# Designing a nanobody against phage tail tube protein GTA-gp10

The target is the phage tail tube protein GTA-gp10 from Alphaproteobacteria, or possibly one domain of it.

Target sequence: MSAQPTHPVAQAARGEAVLHIDGRPLILCLTMGALARLETAFGVDSLPALEARLRNLSSRDVLVVISALLHGTALSPADLASCRIHPDEAIAAITKAFDGAGV

Starting nanobody, numbered sequentially rather than by an antibody scheme: QVQLVESGGGLVQAGGSLRLSCAASGSDILFLARGWYRQAPGKQRELVAVITFFGSIKYADSVEGRSTISSDNAKNTVYLQLSSLKPEDTAVYYCNARVFSSRSRTGVQDYWGQGTQVTVSS

Modelled complex:
């Protein structure tokens, strides 16, 4: 059965980043929905407050950010806490999702 | 909406320095990136420098080593320090901000300032 995918890599220009979670490649993407989830998770009610909060992330906060950025897959921070995630890859993927948003 | 106000332009002799400032105002926005572009007469607008949300920086080759972009997030202001200025740096310099805004239909939108003239004389 031949694969019919076109170029999933073409979506990377929209701020999509790959993060391996338990060895599986999952997509992170900064969307309006992701921002709303971040506001809720961090208990802030404005984008400027969210921005200030995101500049001082703890290790626990990183899992919250990953959970909010996941596209097409729903994993809570608690789910992620029991997964194998390489810390350097996680930081790089989060950064890529923000740097590439709307490019 | 978002307003960007540039300042710091003017006339300077070759070899001199300038610091450009861009103050941003607006409600319920998140800055994904802020930067500077320039356009000389008869030329296309080109990137000068950009700083992203987590602090990644990119400079155009033509100004690398002679420019520094920085931000003061508390003041919503981005700065471009230009040094060792050359006549070919003469242009209108535009501030740009890429933002998420709750009032944008797509969520992400670019805003531009009106520009500030930099003129480098020999």
């Amino acid at each position: 059965m031949s694969a019919q995918p076109t170029h999933p890599v073409a979506q990377a220009a929209r701020g999509e980043a790959v993060l391996h979670i338990d060895g599986r490649p999952l997509i992170l993407c900064l969307t309006m929905g992701a921002l709303a989830r971040l506001e809720t998770a961090f208990g802030v009610d404005s984008l400027p407050a969210l921005e200030a909060r995101l500049r001082n992330l703890s290790s626990r906060d990183v899992l919250v950010v990953i959970s909010a950025l996941l596209h097409g897959t729903a994993l809570s921070p608690a789910d992620l806490a029991s997964c194998r995630i390489h810390p350097d890859e996680a930081i790089a993927a989060i950064t890529k999702a923000f740097d590439g948003a709307g490019v | 909406q978002v307003q960007l106000v540039e300042s710091g332009g003017g006339l300077v002799q070759a070899g001199g320095s300038l610091r450009l400032s861009c103050a941003a105002s607006g409600s319920d926005i998140l800055f994904l990136a802020r930067g500077w572009y320039r356009q000389a007469p008869g030329k296309q607008r080109e990137l000068v420098a950009v700083i992203t949300f987590f602090g990644s920086i990119k400079y155009a080759d033509s100004v690398e080593g002679r420019s520094t972009i920085s931000s003061d997030n508390a003041k919503n202001t981005v700065y471009l320090q230009l040094s060792s200025l050359k006549p070919e740096d003469t242009a209108v310099y535009y501030c740009n901000a890429r933002v998420f805004s709750s009032r944008s239909r797509t969520g992400v939108q670019d805003y531009w300032g009106q520009g500030t003239q930099v003129t480098v004389s020999s």

All structures and binding effects described here are computed predictions, not laboratory measurements.

## The three binding loops

The first round changes the binder's aspartate 28 to threonine in CDR1 and phenylalanine 100 to leucine in CDR3. Asp28 hydrogen-bonds to the backbone of target Leu47, near the like-charged Glu39, while Phe100 rests against target Leu30, Thr31, Met32 and Leu35. Is there any predicted binding penalty?

Yes, a large one, so the starting design remains the incumbent, the best so far. The variant cannot be placed reliably on the target. Lost hydrophobic coverage or a lost hydrogen bond could be responsible, but the substitutions cannot be judged separately.

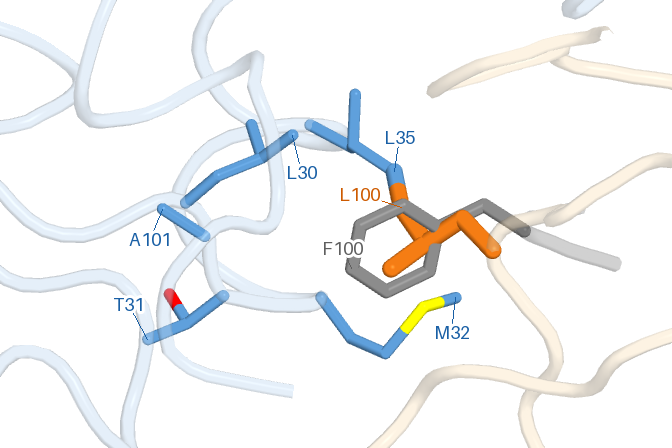
Phenylalanine 100 to leucine, with the old side chain gray, the new one orange, and target Leu30, Thr31, Met32 and Leu35 blue. In every panel, a dashed line is a polar contact in that particular model; the text follows the consensus of the predictions, so the two can differ.

True or false: with aspartate 28 to serine alone, replacing the side chain that bonds to target Leu47, the binder is predicted to bind less well than the incumbent?

True, and the substitution is dropped. Ser28 only grazes target Leu47 and Pro48. The backbone hydrogen bond is probably worth more than any relief from repulsion by target Glu39.

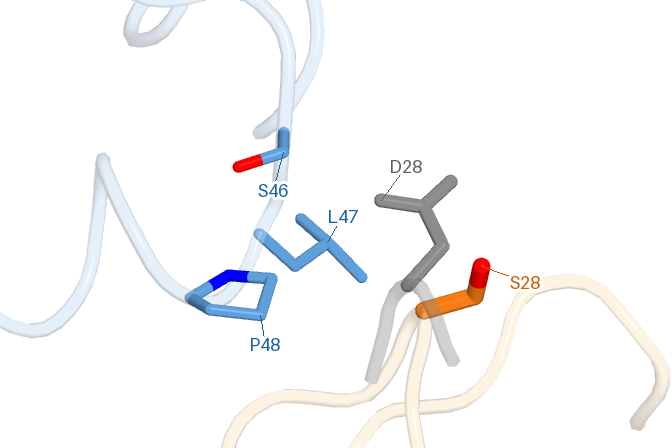
Aspartate 28 to serine, beside target Ser46, Leu47 and Pro48.

In CDR2, the binder's Phe54 lies against Ile94, Thr95 and Phe98 on a target helix. Would phenylalanine 54 to leucine strengthen the grip?

No, the predicted grip is far weaker, and Phe54 stays. No dependable binding arrangement emerges. Leucine is also hydrophobic, so this patch seems to need the size or flat face of an aromatic ring.

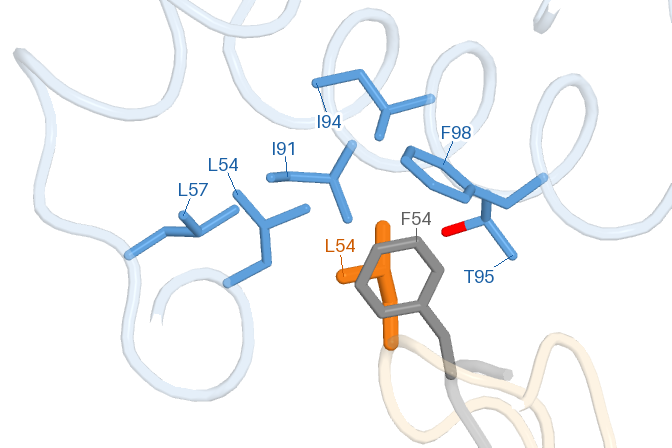
Phenylalanine 54 to leucine, near target Ile94, Thr95 and Phe98.

The binder's Ser101, in CDR3, just brushes target Met32 and Leu47. Does serine 101 to aspartate carry a binding penalty?

None; it brings a predicted bonus, and this design becomes the incumbent. Asp101 makes no lasting contact with the target, so the contacts do not explain the gain.

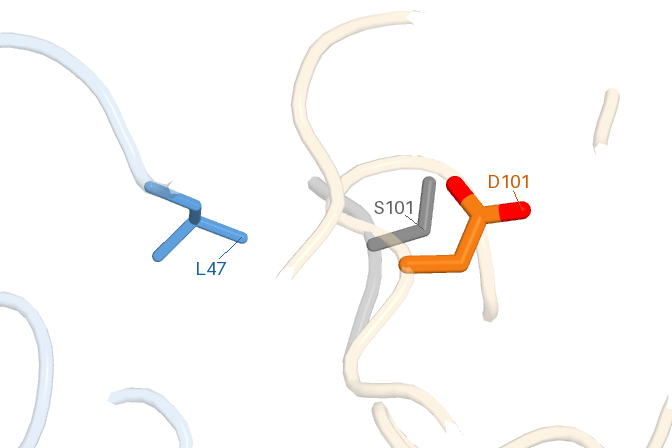
Serine 101 to aspartate, with target Leu47.

The next round changes aspartate 28 to alanine and phenylalanine 31 to leucine, both in CDR1. Asp28 bonds to the backbone of target Leu47, and the backbone of Phe31 bonds to target Glu51. True or false: modelled binding falls below the incumbent's?

True, by a wide margin, and neither is kept. Ala28 merely skims target Pro48, and Leu31 target Glu51. Binder Leu30 also loses its packing against target Leu47, as does binder Val108 against target Gly102. Alanine's inability to form a side-chain hydrogen bond may contribute, though its share is unknown.

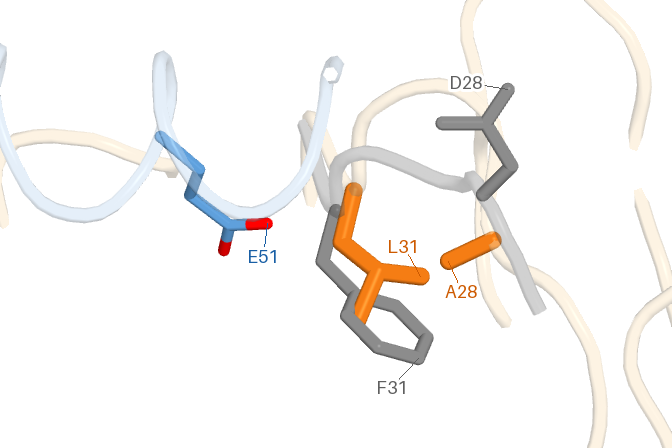
Aspartate 28 to alanine and phenylalanine 31 to leucine near target Glu51, with the old binder overlaid on the new pose.

In CDR2, Phe53 presses against target Glu51, Leu54 and Phe98, and its backbone hydrogen-bonds to target Arg55. Would phenylalanine 53 to valine tighten the hold?

No, the computed hold loosens greatly, and the incumbent stands. Val53 packs against the same residues, but the binder shifts and the Arg55 bond disappears. Binder Asp28 and Thr52 lose their bonds to target Leu47 and Asp99, although binder Phe54 picks up target Leu54. The short, branched valine probably cannot seat the loop as the ring does.

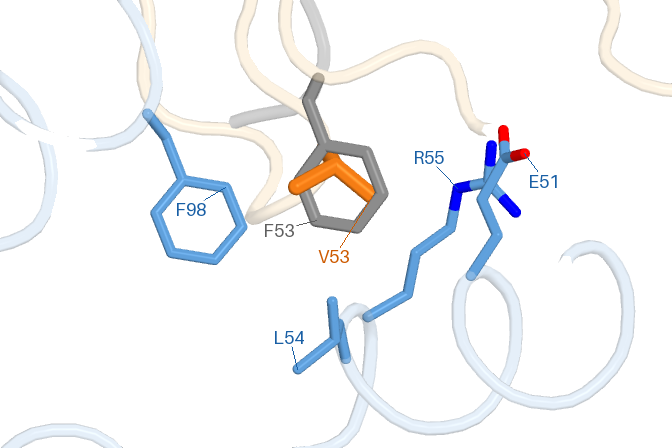
Phenylalanine 53 to valine, among target Glu51, Leu54, Arg55 and Phe98.

## CDR3 near target Met32 and Leu47

The binder's Ser102 makes only faint contact with target Met32 and Leu47. Any binding penalty from serine 102 to arginine?

None; predicted binding improves, and Arg102 joins Asp101 in the incumbent. It forms a salt bridge with target Glu39 and lies against target Leu47. Arginine likely suits this spot because its long stem covers nonpolar surface while its positive tip reaches an acid beyond serine's range.

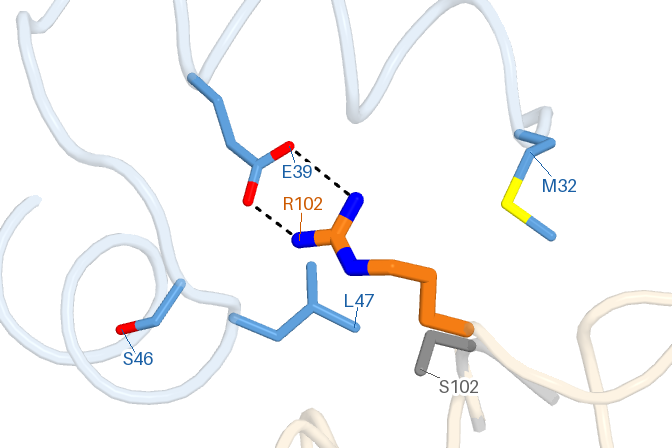
Serine 102 to arginine, with target Met32, Glu39 and Leu47.

True or false: with arginine 102 to tryptophan, replacing the residue that engages target Glu39 and Leu47, the binder is expected to bind less well?

True, far less well, so arginine stays. Trp102 covers target Met32 and Leu47 but cannot form the salt bridge. Binder Phe31 loses its bond to target Glu51, and binder Phe100 its packing against target Thr31. Hydrophobic bulk appears to be a poor replacement for the charge pair.

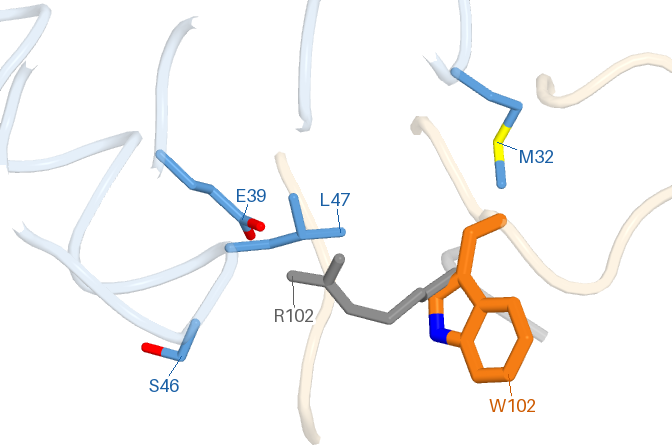
Arginine 102 to tryptophan, with target Met32, Glu39 and Leu47.

Another round combines phenylalanine 53 to leucine with arginine 102 to tyrosine. Phe53 sits against target Glu51, Leu54, Arg55 and Phe98, while Arg102 meets target Glu39 and Leu47. Would the pair strengthen binding?

No, predicted binding weakens sharply, and both are discarded. Leu53 keeps the ring's partners and the backbone bond to target Arg55, whereas Tyr102 leans on target Met32 with no salt bridge. CDR1 and CDR2 gain some packing, and binder Val108 leaves target Gly102. The missing charge is a plausible cause, but a cost from Leu53 cannot be excluded.

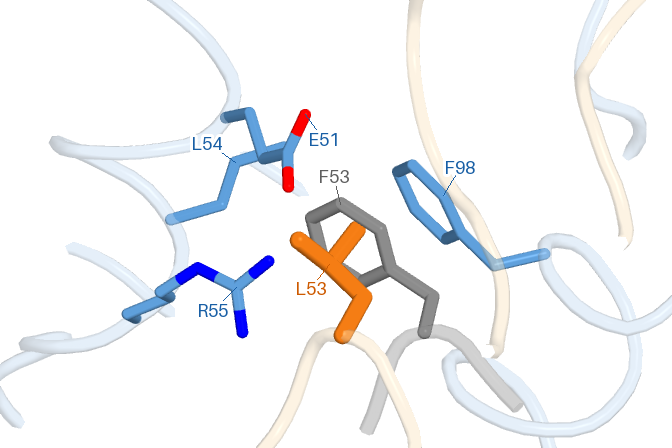
Phenylalanine 53 to leucine, among target Glu51, Leu54, Arg55 and Phe98.

## The target's C-terminal end and the interface rim

The binder's Gln109, late in CDR3, has no stable contact with the target. Is there a binding cost to glutamine 109 to threonine?

None is predicted, and no bonus either, so the incumbent is unchanged. Thr109 is similarly unengaged, and new packing between binder Phe100 and target Ala101 brings no evident benefit.

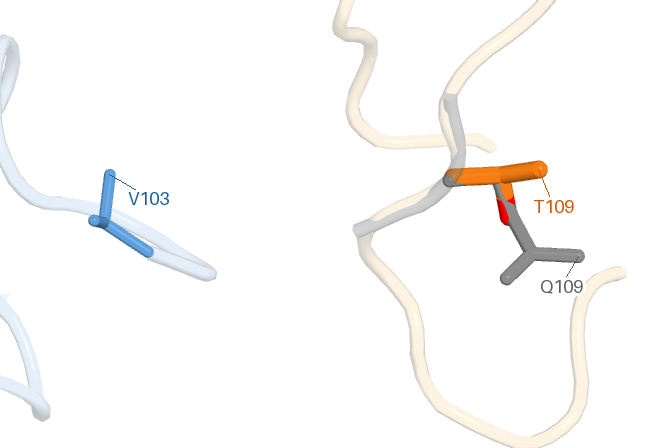
Glutamine 109 to threonine, with target Val103.

Next come leucine 32 to serine in CDR1 and aspartate 110 to glycine in CDR3. Leu32 lightly touches target Leu30, Phe98 and Ala101, while Asp110 has no steady target partner. True or false: the variant falls short of the incumbent in predicted binding?

True, far short, and it is set aside. Ser32 hydrogen-bonds to the backbone of target Phe98 and binder Asp28 gains packing against target Leu47, but binder Phe31 loses its bond to target Glu51. A polar residue may suit this nonpolar patch poorly, or glycine may loosen CDR3; the round cannot distinguish these.

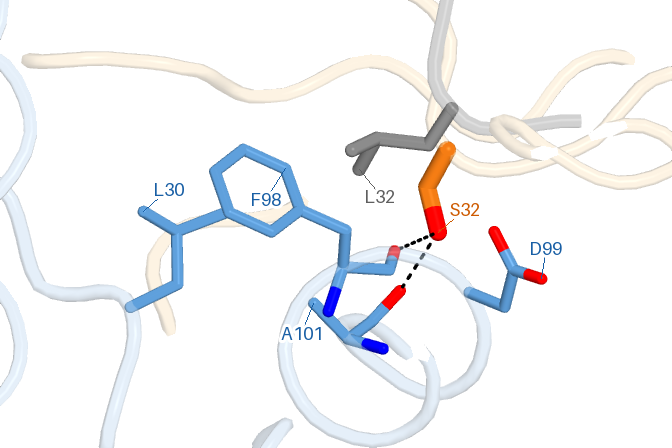
Leucine 32 to serine, near target Leu30, Phe98 and Ala101.

The binder's Ser104, in CDR3, makes no consistent target contact. Would serine 104 to glycine improve the grip?

No, modelled binding stays roughly where it was, and serine is retained. Gly104 does not engage the target either, suggesting that this side chain matters little.

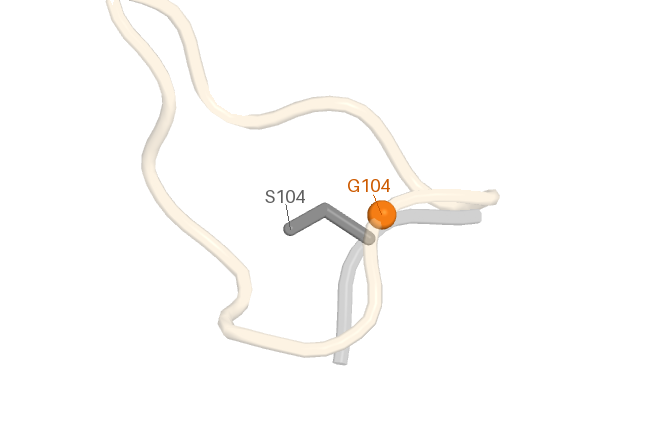
Serine 104 to glycine, with no target residue close enough to draw.

At the base of CDR3, Arg98 hydrogen-bonds to the backbone of target Asp99. Any penalty from arginine 98 to phenylalanine?

Yes, a heavy predicted penalty, so Arg98 remains. The new ring only brushes target Ala10, and the binder shifts, bringing its Arg45 against target Pro5 and breaking the bond from its Phe31 to target Glu51. Arginine probably helps orient the binder by donating a hydrogen bond, which phenylalanine's ring cannot do.

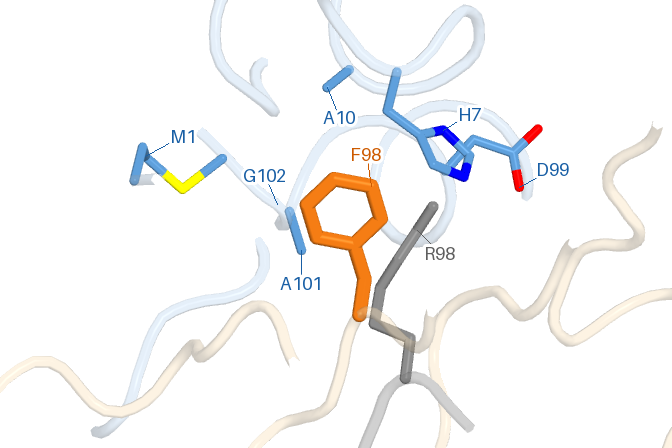
Arginine 98 to phenylalanine, with target Ala10, Asp99, Ala101 and Gly102.

## CDR2 and its neighbours on the target helices

The binder's Phe54 contacts target Ile94, Thr95 and Phe98. True or false: phenylalanine 54 to tyrosine lowers predicted binding?

False; it is expected to bind about as well, and the incumbent stays. Tyr54 packs against target Leu54, Thr95 and Phe98 and hydrogen-bonds to the Leu54 backbone. Binder Ser56 gains a bond to target Asp99, while binder Arg98 replaces Val108 against target Gly102 and nears the like-charged target Arg14. These changes may cancel out. Set beside the leucine result, this suggests that the ring is what counts.

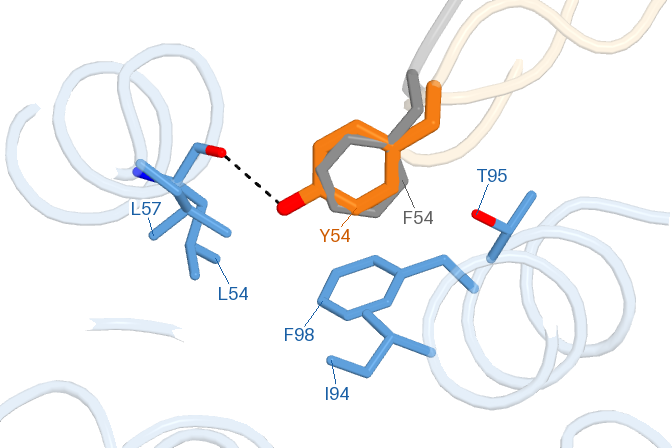
Phenylalanine 54 to tyrosine, near target Leu54, Ile94, Thr95 and Phe98.

The following round changes isoleucine 29 to valine in CDR1 and threonine 52 to leucine in CDR2. Ile29 grazes target Leu47, Pro48 and Glu51, and Thr52 rests on target Asp99. Would these substitutions strengthen the grip?

Yes, predicted binding strengthens, and both enter the incumbent. Each new residue keeps its predecessor's contacts, but binder Phe31 gains a backbone bond to target Arg55, and binder Phe54 reaches target Leu57. The loops may settle more snugly, though neither substitution can be credited alone.

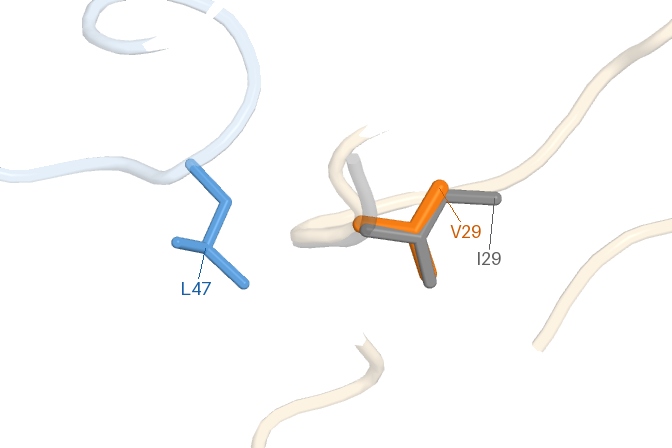
Isoleucine 29 to valine, beside target Leu47.

Now leucine 52 to threonine is paired with phenylalanine 100 to leucine. Binder Leu52 lies on target Asp99, and binder Phe100 spans target Leu30, Thr31, Met32 and Leu35. Is a binding penalty expected?

Yes, there is a predicted penalty, and neither is adopted. Thr52 hydrogen-bonds to target Asp99, but Leu100 reaches only target Leu30 and Leu35. The contacts gained in the previous round vanish, along with binder Phe31's packing against target Glu51. Both the reversal and the smaller side chain at position 100 may contribute.

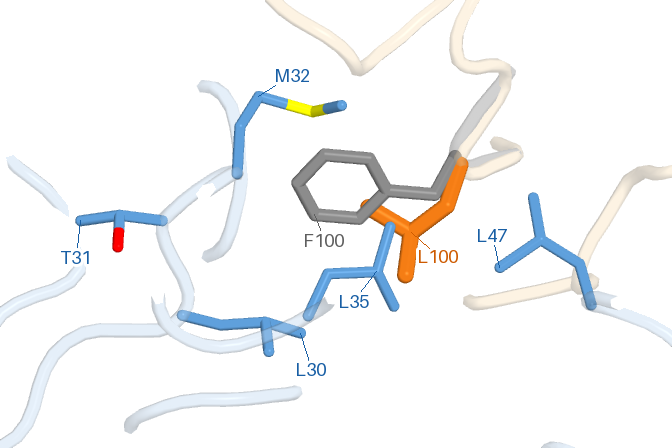
Phenylalanine 100 to leucine, with target Leu30, Thr31, Met32 and Leu35.

Consider phenylalanine 53 to lysine together with arginine 102 to lysine. Phe53 nestles among target Glu51, Leu54, Arg55 and Phe98, while Arg102 covers target Met32 and Leu47 and pairs with target Glu39. True or false: the binder no longer matches the incumbent in computed binding?

True, it falls far behind, and the incumbent holds. No trustworthy model of the complex results, so there are no contacts to inspect. Lysine preserves the charge at position 102, which makes a new charge in the partly hydrophobic site of position 53 the likelier cause, though neither lysine is tested alone.

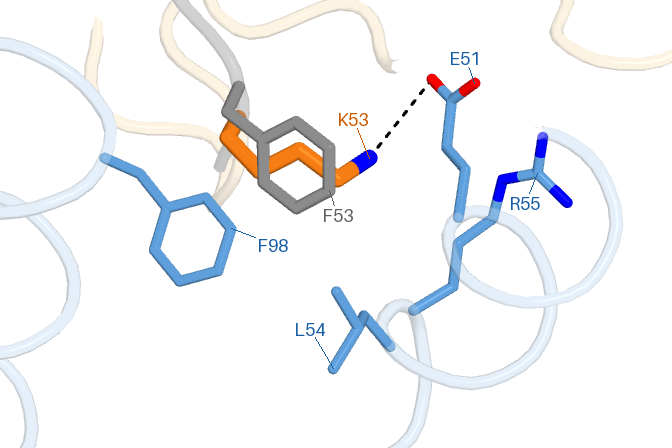
Phenylalanine 53 to lysine, among target Glu51, Leu54, Arg55 and Phe98.

## The interface as a whole

The best design carries isoleucine 29 to valine, threonine 52 to leucine, serine 101 to aspartate and serine 102 to arginine. It is predicted to bind far better than the start, and its interface is modelled with confidence.

Final nanobody: QVQLVESGGGLVQAGGSLRLSCAASGSDVLFLARGWYRQAPGKQRELVAVILFFGSIKYADSVEGRSTISSDNAKNTVYLQLSSLKPEDTAVYYCNARVFDRRSRTGVQDYWGQGTQVTVSS

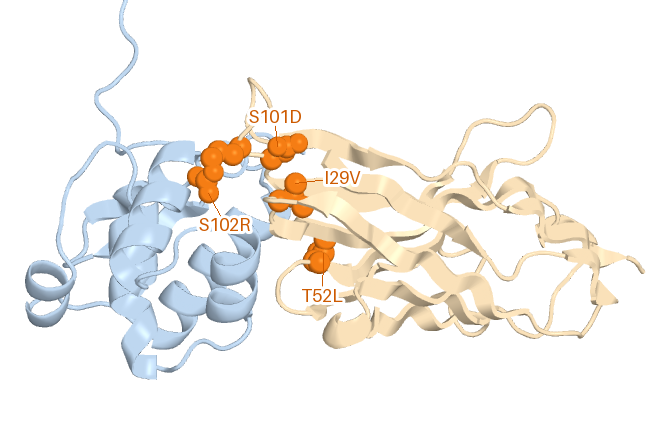
The final complex, with the target pale blue, the binder pale orange, and side chains that differ from the start as orange spheres.

The predictions favor aromatic rings on this target's hydrophobic patches. Binder Phe53 covers target Leu54 and Phe98, and phenylalanine or tyrosine at binder position 54 covers target Thr95 and Phe98. Binder Phe100 lies across target Leu30, Met32 and Leu35, although it is only ever replaced alongside another substitution.

Around these rings, they favor polar anchors: aspartate at binder position 28 for the backbone of target Leu47, arginine at 98 near the target's C-terminal backbone, and arginine at 102 for target Glu39. Binder Asp101 and the Val29 and Leu52 pair are also favored, for less clear reasons, while positions 104 and 109 tolerate the substitutions tried.

The predictions argue against trading the rings for smaller aliphatic side chains, shortening Asp28, or replacing either arginine with an aromatic residue. A new contact is not enough by itself, since several variants gain one while losing others and are predicted to bind less well.